# A nanobody against the N-terminal strand of an Arenibacter DUF7793 protein

A glutamate near the N terminus of the target, a DUF7793 domain-containing protein from Arenibacter, is where all three binding loops of the starting nanobody meet. It sits on a strand, two residues along from a tyrosine. The structures here are modelled, so every effect on binding is a prediction rather than a measurement.

Target sequence: MKKYIENNFASFKMDRGILHIAYKENLCLSLKAAKEVVSQRLKIQHGRAYPIVCDMRGIKDVTVDAKEYLVTEGSVLISALAMITKTPLSLLYTEIYTLETPPITIRRFTDESRALEFLRPFVELNDF

Starting nanobody: DVQLVESGGGLVQPGGSLRLSCAASGRTSSITATGWFRQAPGKAREFVVAIFSSGKIVDAVSLEGRFTISRDNAKNTVYLQINSLRPEDTAVYYCASGTGTVDVEKDLEPQMDYWGQGTLVTVSS

Co-folded model of the target and the binder:
């Protein structure tokens, strides 16, 4: 079985070298919530960078301080990021990653299988 | 606080079916996972099946898929459908909920914060 962890804000699963994070429905992503999700992500990663697929379709709103945190401290140990968003809400998530985060390749998708295809090349890059 | 009340236990014939209910009240929004456990006479309590708020289901491999969990969010109620009942299924069945972080790689029982009082299922031999 793959690892599966769920807290009050998101679920977390490591599957075939990709860390899957899915935010819960109707979530207002506050700074506190963002820190708890990142903290759990970092515990799972155990000091190693991973490609991450992040399902953001459950998020209703993101506070300004949460956006700033996610772009800065919240982006550590992400080797590549695929964000799954709702098409009508894509603008809601634009500011989270409009700033250049130099070590991270980031793409937006509305479809999980295409997000995983994007991430596949990055799985082999996570040698020790 | 969360309160859990099981119902639906009783006497059934072998091969029959039974549906148990676990009604939750209180701070139910904090629940991350709800599970069913059972304790047969003279035995340790054992994990049966759980459902996470995400809808993820985890079950005990040894139960051969005869136990199905479901949830009605409008009623804050989790159900356990038990099919093809056998005399060895006789036990007190407990509903339990974990709040905060729940990790399936660890034993689930210690991660449960709230427990019901149990409902007895007796399968006649």
């Amino acid at each position: 079985m793959k690892k599966y962890i769920e807290n009050n804000f998101a679920s977390f699963k490591m599957d075939r070298g990709i860390l899957h994070i899915a935010y819960k429905e109707n979530l207002c992503l506050s700074l506190k919530a963002a820190k708890e999700v990142v903290s759990q992500r970092l515990k799972i990663q155990h000091g190693r960078a991973y490609p991450i697929v992040c399902d953001m379709r459950g998020i209703k709103d993101v506070t300004v301080d949460a956006k700033e945190y996610l772009v800065t401290e919240g982006s550590v140990l992400i080797s590549a990021l695929a964000m799954i968003t709702k098409t009508p809400l894509s603008l809601l998530y634009t500011e989270i990653y409009t700033l250049e985060t130099p070590p991270i390749t980031i793409r937006r998708f509305t479809d999980e299988s295409r997000a995983l295809e994007f991430l596949r090349p990055f799985v082999e890059l996570n040698d020790f | 606080d969360v309160q859990l009340v099981e119902s639906g236990g009783g006497l059934v014939q072998p091969g029959g079916s039974l549906r148990l209910s676990c009604a939750a009240s209180g701070r139910t929004s904090s629940i991350t996972a709800t599970g069913w456990f059972r304790q047969a006479p003279g035995k340790a309590r054992e994990f049966v099946v759980a459902i996470f708020s995400s809808g993820k289901i985890v079950d005990a491999v040894s139960l051969e898929g005869r136990f199905t969990i479901s949830r009605d969010n409008a009623k804050n109620t989790v159900y356990l459908q038990i099919n093809s009942l056998r005399p060895e299924d006789t036990a007190v069945y407990y509903c339990a909920s974990g709040t905060g972080t729940v990790d399936v790689e660890k034993d689930l029982e210690p991660q449960m914060d709230y427990w019901g009082q149990g409902t007895l299922v007796t399968v006649s031999s």

Numbering is sequential along each chain and follows no antibody scheme. The binder's CDR3 pairs backbone to backbone with target Tyr4 and Glu6, CDR2 gathers around the same residues and reaches Lys24, and CDR1 meets Glu6 and Asn8. Each mutant is made from, and compared with, the best design so far, called the reference.

## 1. Phe52 to Tyr and Ser54 to Asp

In the binder's CDR2, Phe52 rests against target Tyr4 and Glu6, and Ser54 hydrogen-bonds to both. Changing them together is predicted to be harmful. The mutant has no reliable pose. An aspartate beside Glu6 may be repelled, but its effect cannot be separated from the tyrosine's.

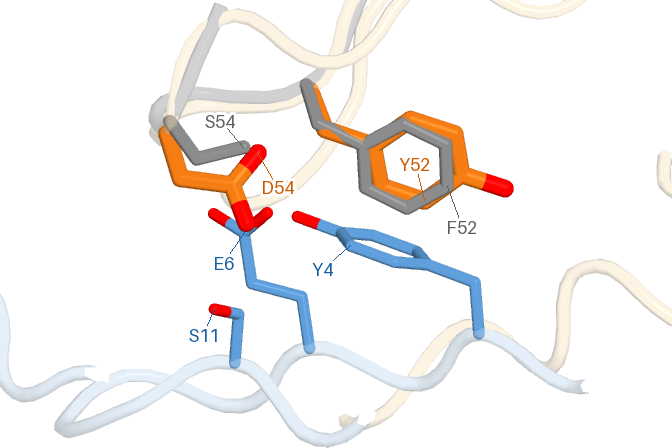
Phe52 to Tyr and Ser54 to Asp laid onto the reference pose, with old side chains gray, new ones orange, and target Tyr4, Glu6 and Ser11 blue. Only one of the repeated predictions is pictured each time, with dashes for its possible hydrogen bonds; only those that persist from model to model count as bonds in the text.

## 2. Ser54 to Ala

Binder Ser54 now loses only the hydroxyl that bonds to target Tyr4 and Glu6. This is predicted to be harmless, and the reference stays. Ala54 keeps the backbone bond to Glu6. Binder Ser53 loses its bonds to Glu6 and Lys24, while Thr101 gains contact with target Asn7. The hydroxyl at 54 appears dispensable.

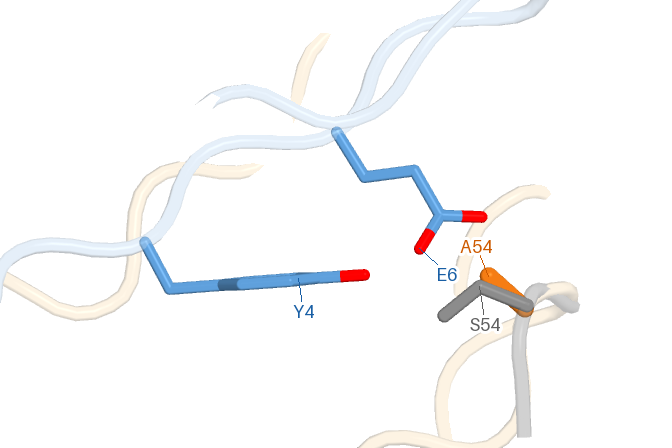
Ser54 to Ala beside target Tyr4 and Glu6.

## 3. Ser53 to Asp and Asp103 to Pro

Binder Ser53 hydrogen-bonds to target Glu6 and Lys24, and Asp103 in CDR3 lies against target Ile5. The pair of mutations is predicted to be harmful, with no dependable placement. Proline may distort the paired CDR3 backbone, although the new charge at 53 could also contribute.

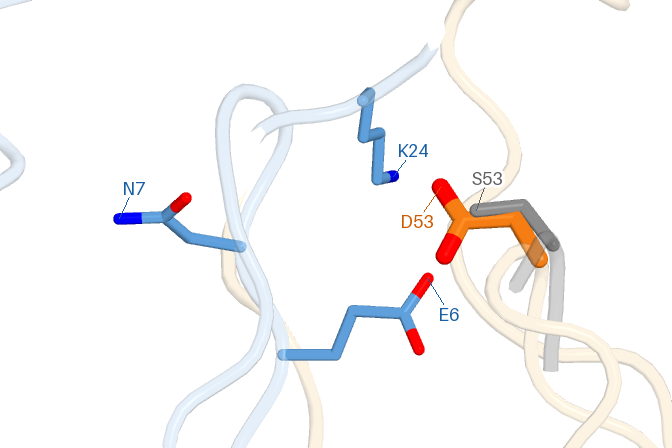
Ser53 to Asp overlaid on the reference pose, near target Glu6, Asn7 and Lys24.

## 4. Ser53 to Tyr and Ser54 to Tyr

Between them, these CDR2 serines bond to target Tyr4, Glu6 and Lys24. Replacing both with tyrosine is predicted to be harmful. The pose is uncertain, perhaps because adjacent rings need more room than this close approach allows.

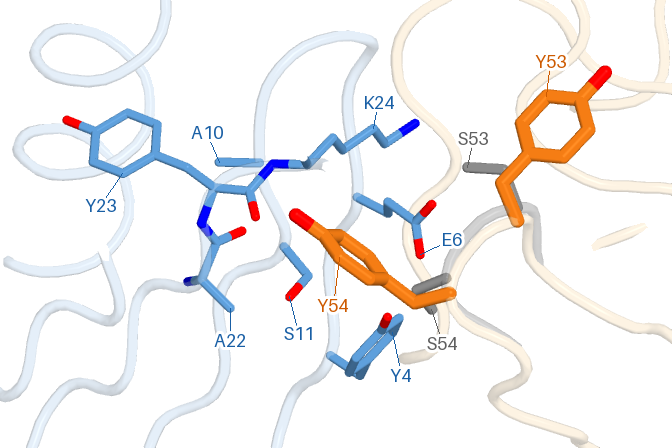
Ser53 to Tyr and Ser54 to Tyr on the reference pose, with target residues including Tyr4, Glu6 and Lys24.

## 5. Val104 to Ala

Val104 in CDR3 pairs with the backbone of target Tyr4 and also leans on that residue. Trimming it is predicted to be helpful, and Ala104 enters the reference. Alanine keeps both interactions, while binder Phe52 loses its packing against Tyr4. A methyl group seems sufficient here, though the contacts do not explain the gain.

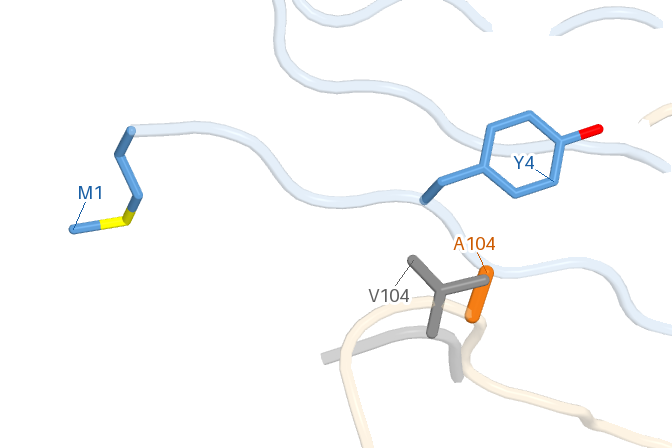
Val104 to Ala with target Met1 and Tyr4.

## 6. Ile31 to Thr and Gly100 to Tyr

Ile31 in CDR1 grazes target Asn8, and Gly100 in CDR3 lightly contacts Glu6, Asn7 and Asn8. These mutations are predicted to be very harmful, and no convincing complex emerges. A ring in place of glycine could crowd the target, but Thr31 may share the blame.

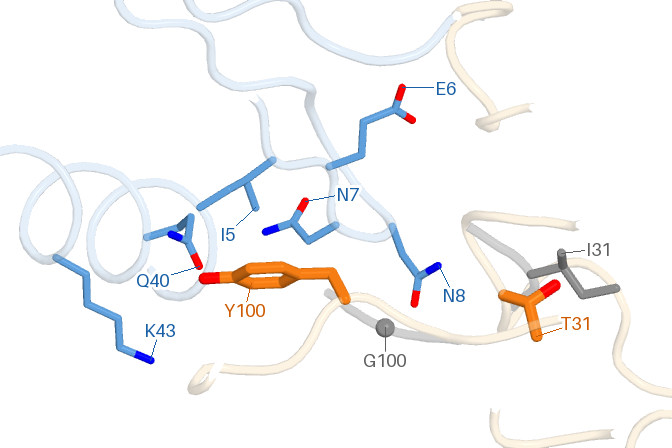
Ile31 to Thr and Gly100 to Tyr on the reference pose, with target residues including Glu6, Asn7 and Asn8.

## 7. Val102 to Ser and Asp103 to Met

Binder Val102 pairs with the backbone of target Glu6, and Asp103 contacts Ile5. The predicted effect is strongly harmful, leaving the binding mode unresolved. Valine favors an extended backbone more than serine does, so the pairing may suffer. Losing the aspartate could matter too.

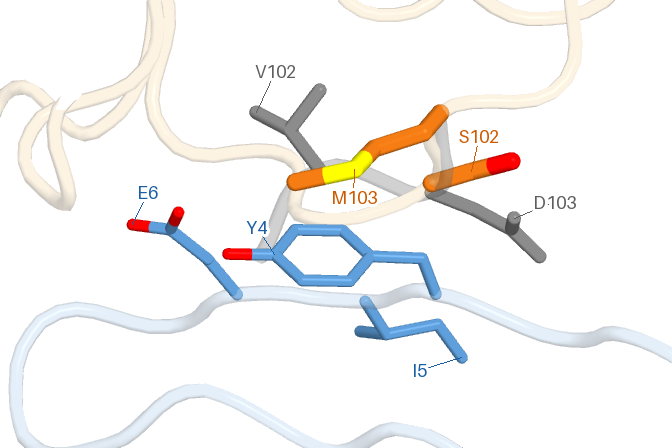
Val102 to Ser and Asp103 to Met superposed on the reference pose, beside target Tyr4, Ile5 and Glu6.

## 8. Ser29 to Phe and Thr32 to Val

In CDR1, Ser29 skims target Asn8, while Thr32 hydrogen-bonds to Asn8 and sits against Glu6. This combination is predicted to be helpful, and both mutations are carried forward. Val32 gives up the hydrogen bond but fits against Glu6, Asn7 and Asn8, whereas Phe29 stays peripheral. Broader packing from a similarly shaped side chain is a plausible reason, though neither mutation is tested alone.

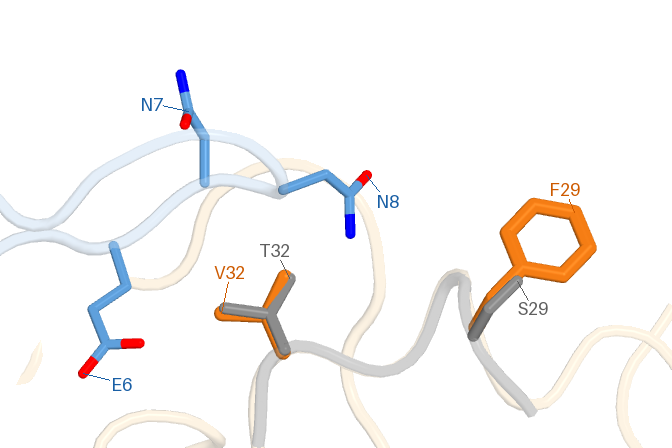
Ser29 to Phe and Thr32 to Val with target Glu6, Asn7 and Asn8.

## 9. Ser30 to Val and Gly100 to Asn

In this reference, Ser30 in CDR1 only brushes target Asn8, and binder Gly100 makes light contact from Glu6 to Asn8. Mutating both is predicted to be very harmful. With no trustworthy pose, one can only suspect that glycine's small size or flexibility is missed, or that valine fits poorly at 30.

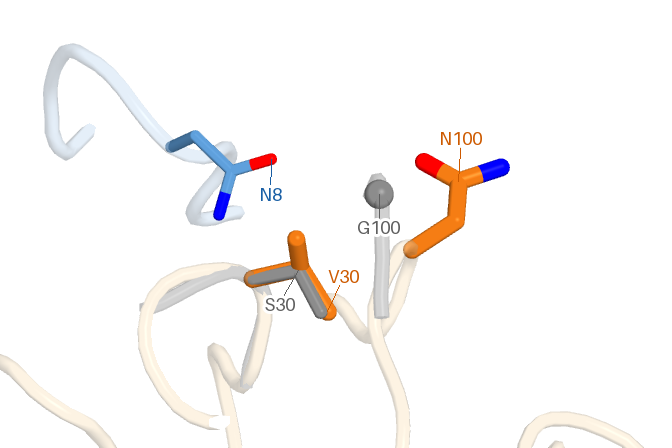
Ser30 to Val and Gly100 to Asn on the reference pose, near target Asn8.

## 10. Ser30 to Val and Gly100 to Pro

The same binder residues beside target Asn8 change, this time with proline at 100. The prediction is again severely harmful, without a settled pose. Proline restricts the backbone and removes its amide hydrogen, which could disturb the loop. Since both mutants carry Val30, however, the loss cannot be pinned on position 100.

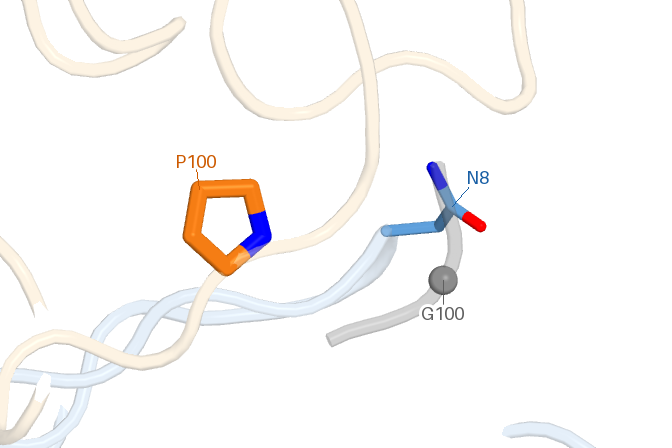
Gly100 to Pro overlaid on the reference pose, beside target Asn8.

## 11. Lys56 to Leu and Val102 to Trp

Lys56 in CDR2 lies against target Tyr4, and binder Val102 pairs with Glu6. The mutations are predicted to be very harmful, and the nanobody cannot be placed reliably. Tryptophan may be too bulky for the paired segment, or leucine may replace the long lysine poorly.

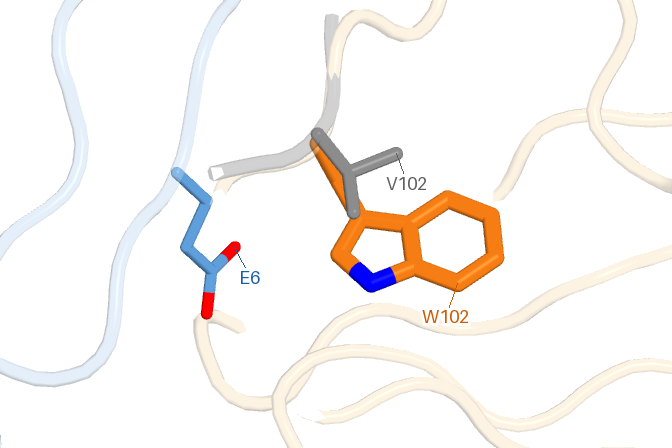
Val102 to Trp with target Glu6.

## 12. Ser53 to Asp and Thr101 to Val

Binder Ser53 bonds to target Glu6 and Lys24, while Thr101 in CDR3 loosely contacts Ile5, Glu6, Asn7 and Gln40. Together the mutations are predicted to be helpful, and both join the reference. Asp53 forms a salt bridge with Lys24, despite lying near the like charge of Glu6, and Val101 keeps the same light contacts.

The bridge may outweigh the repulsion, and valine may suit the extended backbone. Asp53 also appeared in mutant 3, which suggests that the trouble there came from Pro103 or the different background.

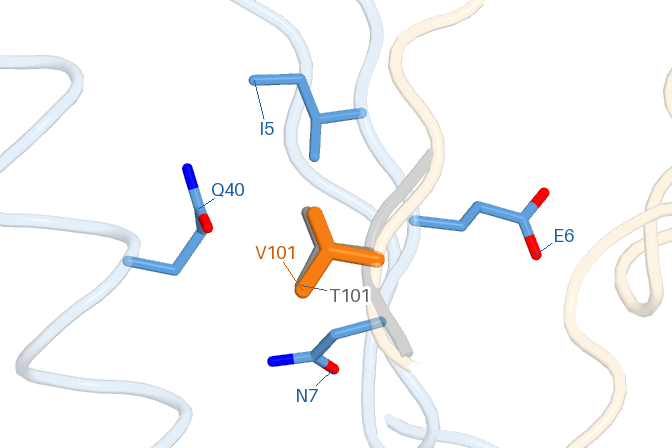
Thr101 to Val among target Ile5, Glu6, Asn7 and Gln40.

## 13. Phe29 to Val and Phe52 to Leu

Binder Phe29 just reaches target Asn8, and Phe52 rests on Glu6. Removing both rings is predicted to be harmful. Leu52 contacts Tyr4 and Glu6, but Val29 has no lasting contact. A backbone hydrogen bond that the reference now makes between binder Gly100 and target Asn8 also disappears, which may account for the loss.

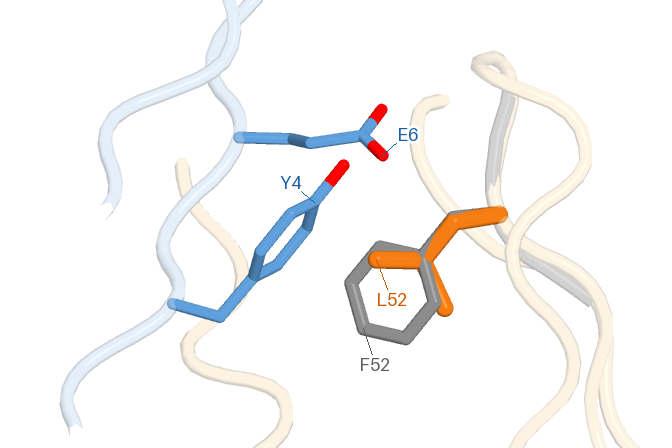
Phe52 to Leu against target Tyr4 and Glu6.

## 14. Gly100 to Glu and Glu105 to Gln

In CDR3, Gly100 bonds to the backbone of target Asn8, and Glu105 lies against target Lys3. This pair is predicted to be very harmful. Glu100 retains the backbone bond, while Gln105 only grazes Lys2, Lys3 and Tyr4. The mutant removes a negative charge near the target's lysines and adds one in the neighborhood of Glu6, and either could be costly.

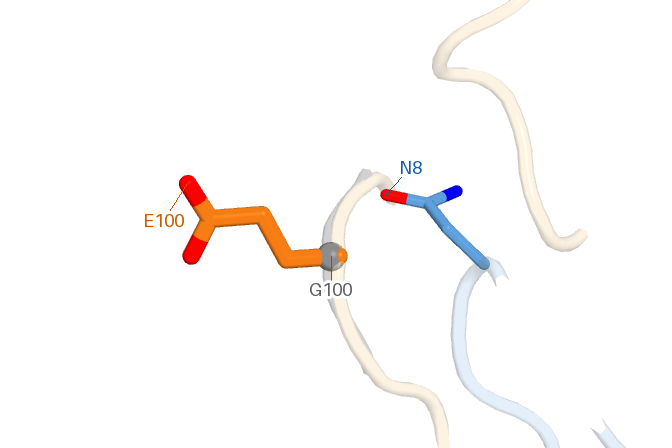
Gly100 to Glu beside target Asn8.

## 15. Ser54 to Ala and Glu105 to Asp

Binder Ser54 hydrogen-bonds to target Tyr4 and Glu6, and Glu105 contacts Lys3. Shortening both is predicted to be helpful, and the mutant becomes the reference. Ala54 keeps its backbone bond to Glu6, and binder Phe52 regains its packing against Tyr4. Asp105 stays against Lys3 and adds a hydrogen bond to the Tyr4 backbone. Ala54 alone was neutral in an earlier background, so the shorter acid is the likelier source of the gain.

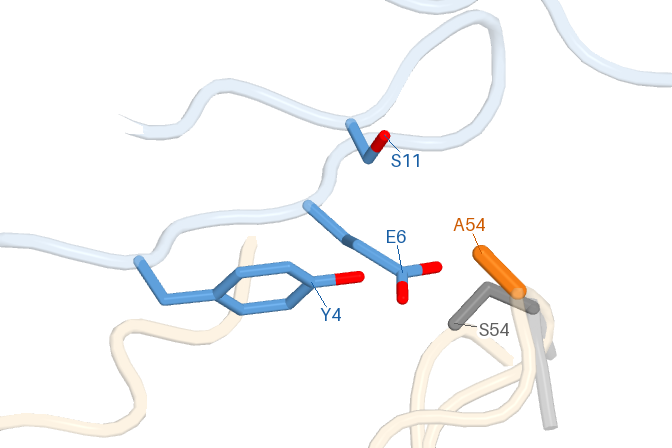
Ser54 to Ala with target Tyr4, Glu6 and Ser11.

## 16. Lys106 to Leu and Asp107 to Pro

Neither of these CDR3 residues has a persistent contact with the target. Changing them is predicted to be harmless, and the reference is kept. The replacements make no steady contact either, which probably explains the indifference.

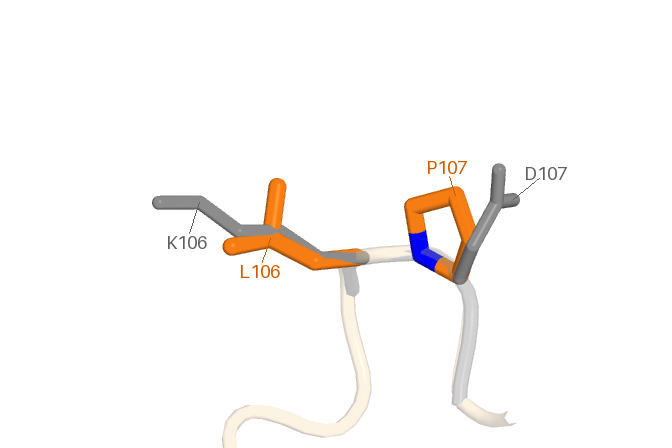
Lys106 to Leu and Asp107 to Pro, with no target residue close enough to draw.

## The final design and what the target wants

The best design overall is mutant 15, which has a confidently modelled interface and is predicted to be far better than the start. It carries Ser29 to Phe, Thr32 to Val, Ser53 to Asp, Ser54 to Ala, Thr101 to Val, Val104 to Ala and Glu105 to Asp.

Final nanobody: DVQLVESGGGLVQPGGSLRLSCAASGRTFSIVATGWFRQAPGKAREFVVAIFDAGKIVDAVSLEGRFTISRDNAKNTVYLQINSLRPEDTAVYYCASGTGVVDADKDLEPQMDYWGQGTLVTVSS

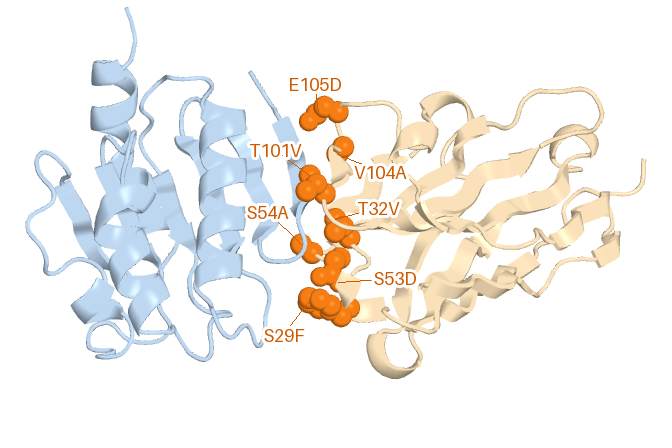
The final complex, with the target pale blue, the binder pale orange and side chains that differ from the start as orange spheres.

The predictions favor a CDR3 that runs along the target's strand, with binder Gly100, Val102 and Ala104 bonding backbone to backbone with target Asn8, Glu6 and Tyr4. Small or strand-forming side chains suit this stretch, including Val101, which ends up against target Asn7. Acids suit the end near target Lys3, where binder Asp103 forms a salt bridge while resting on Ile5, and Asp105 reaches the Tyr4 backbone.

Around that core, the favored binder has valine at 32 against target Glu6 through Asn8, and the Ser30 backbone bonded to Asn8. Its CDR2 covers target Tyr4 with Phe52 and Lys56, offers Lys24 an aspartate at 53, and keeps 54 small.

The predictions argue against replacing binder Gly100 or Val102, removing the acids at 103 and 105, or crowding 53 and 54 with aromatic rings. These warnings all come from paired mutations, so they apply most firmly to the combinations tried.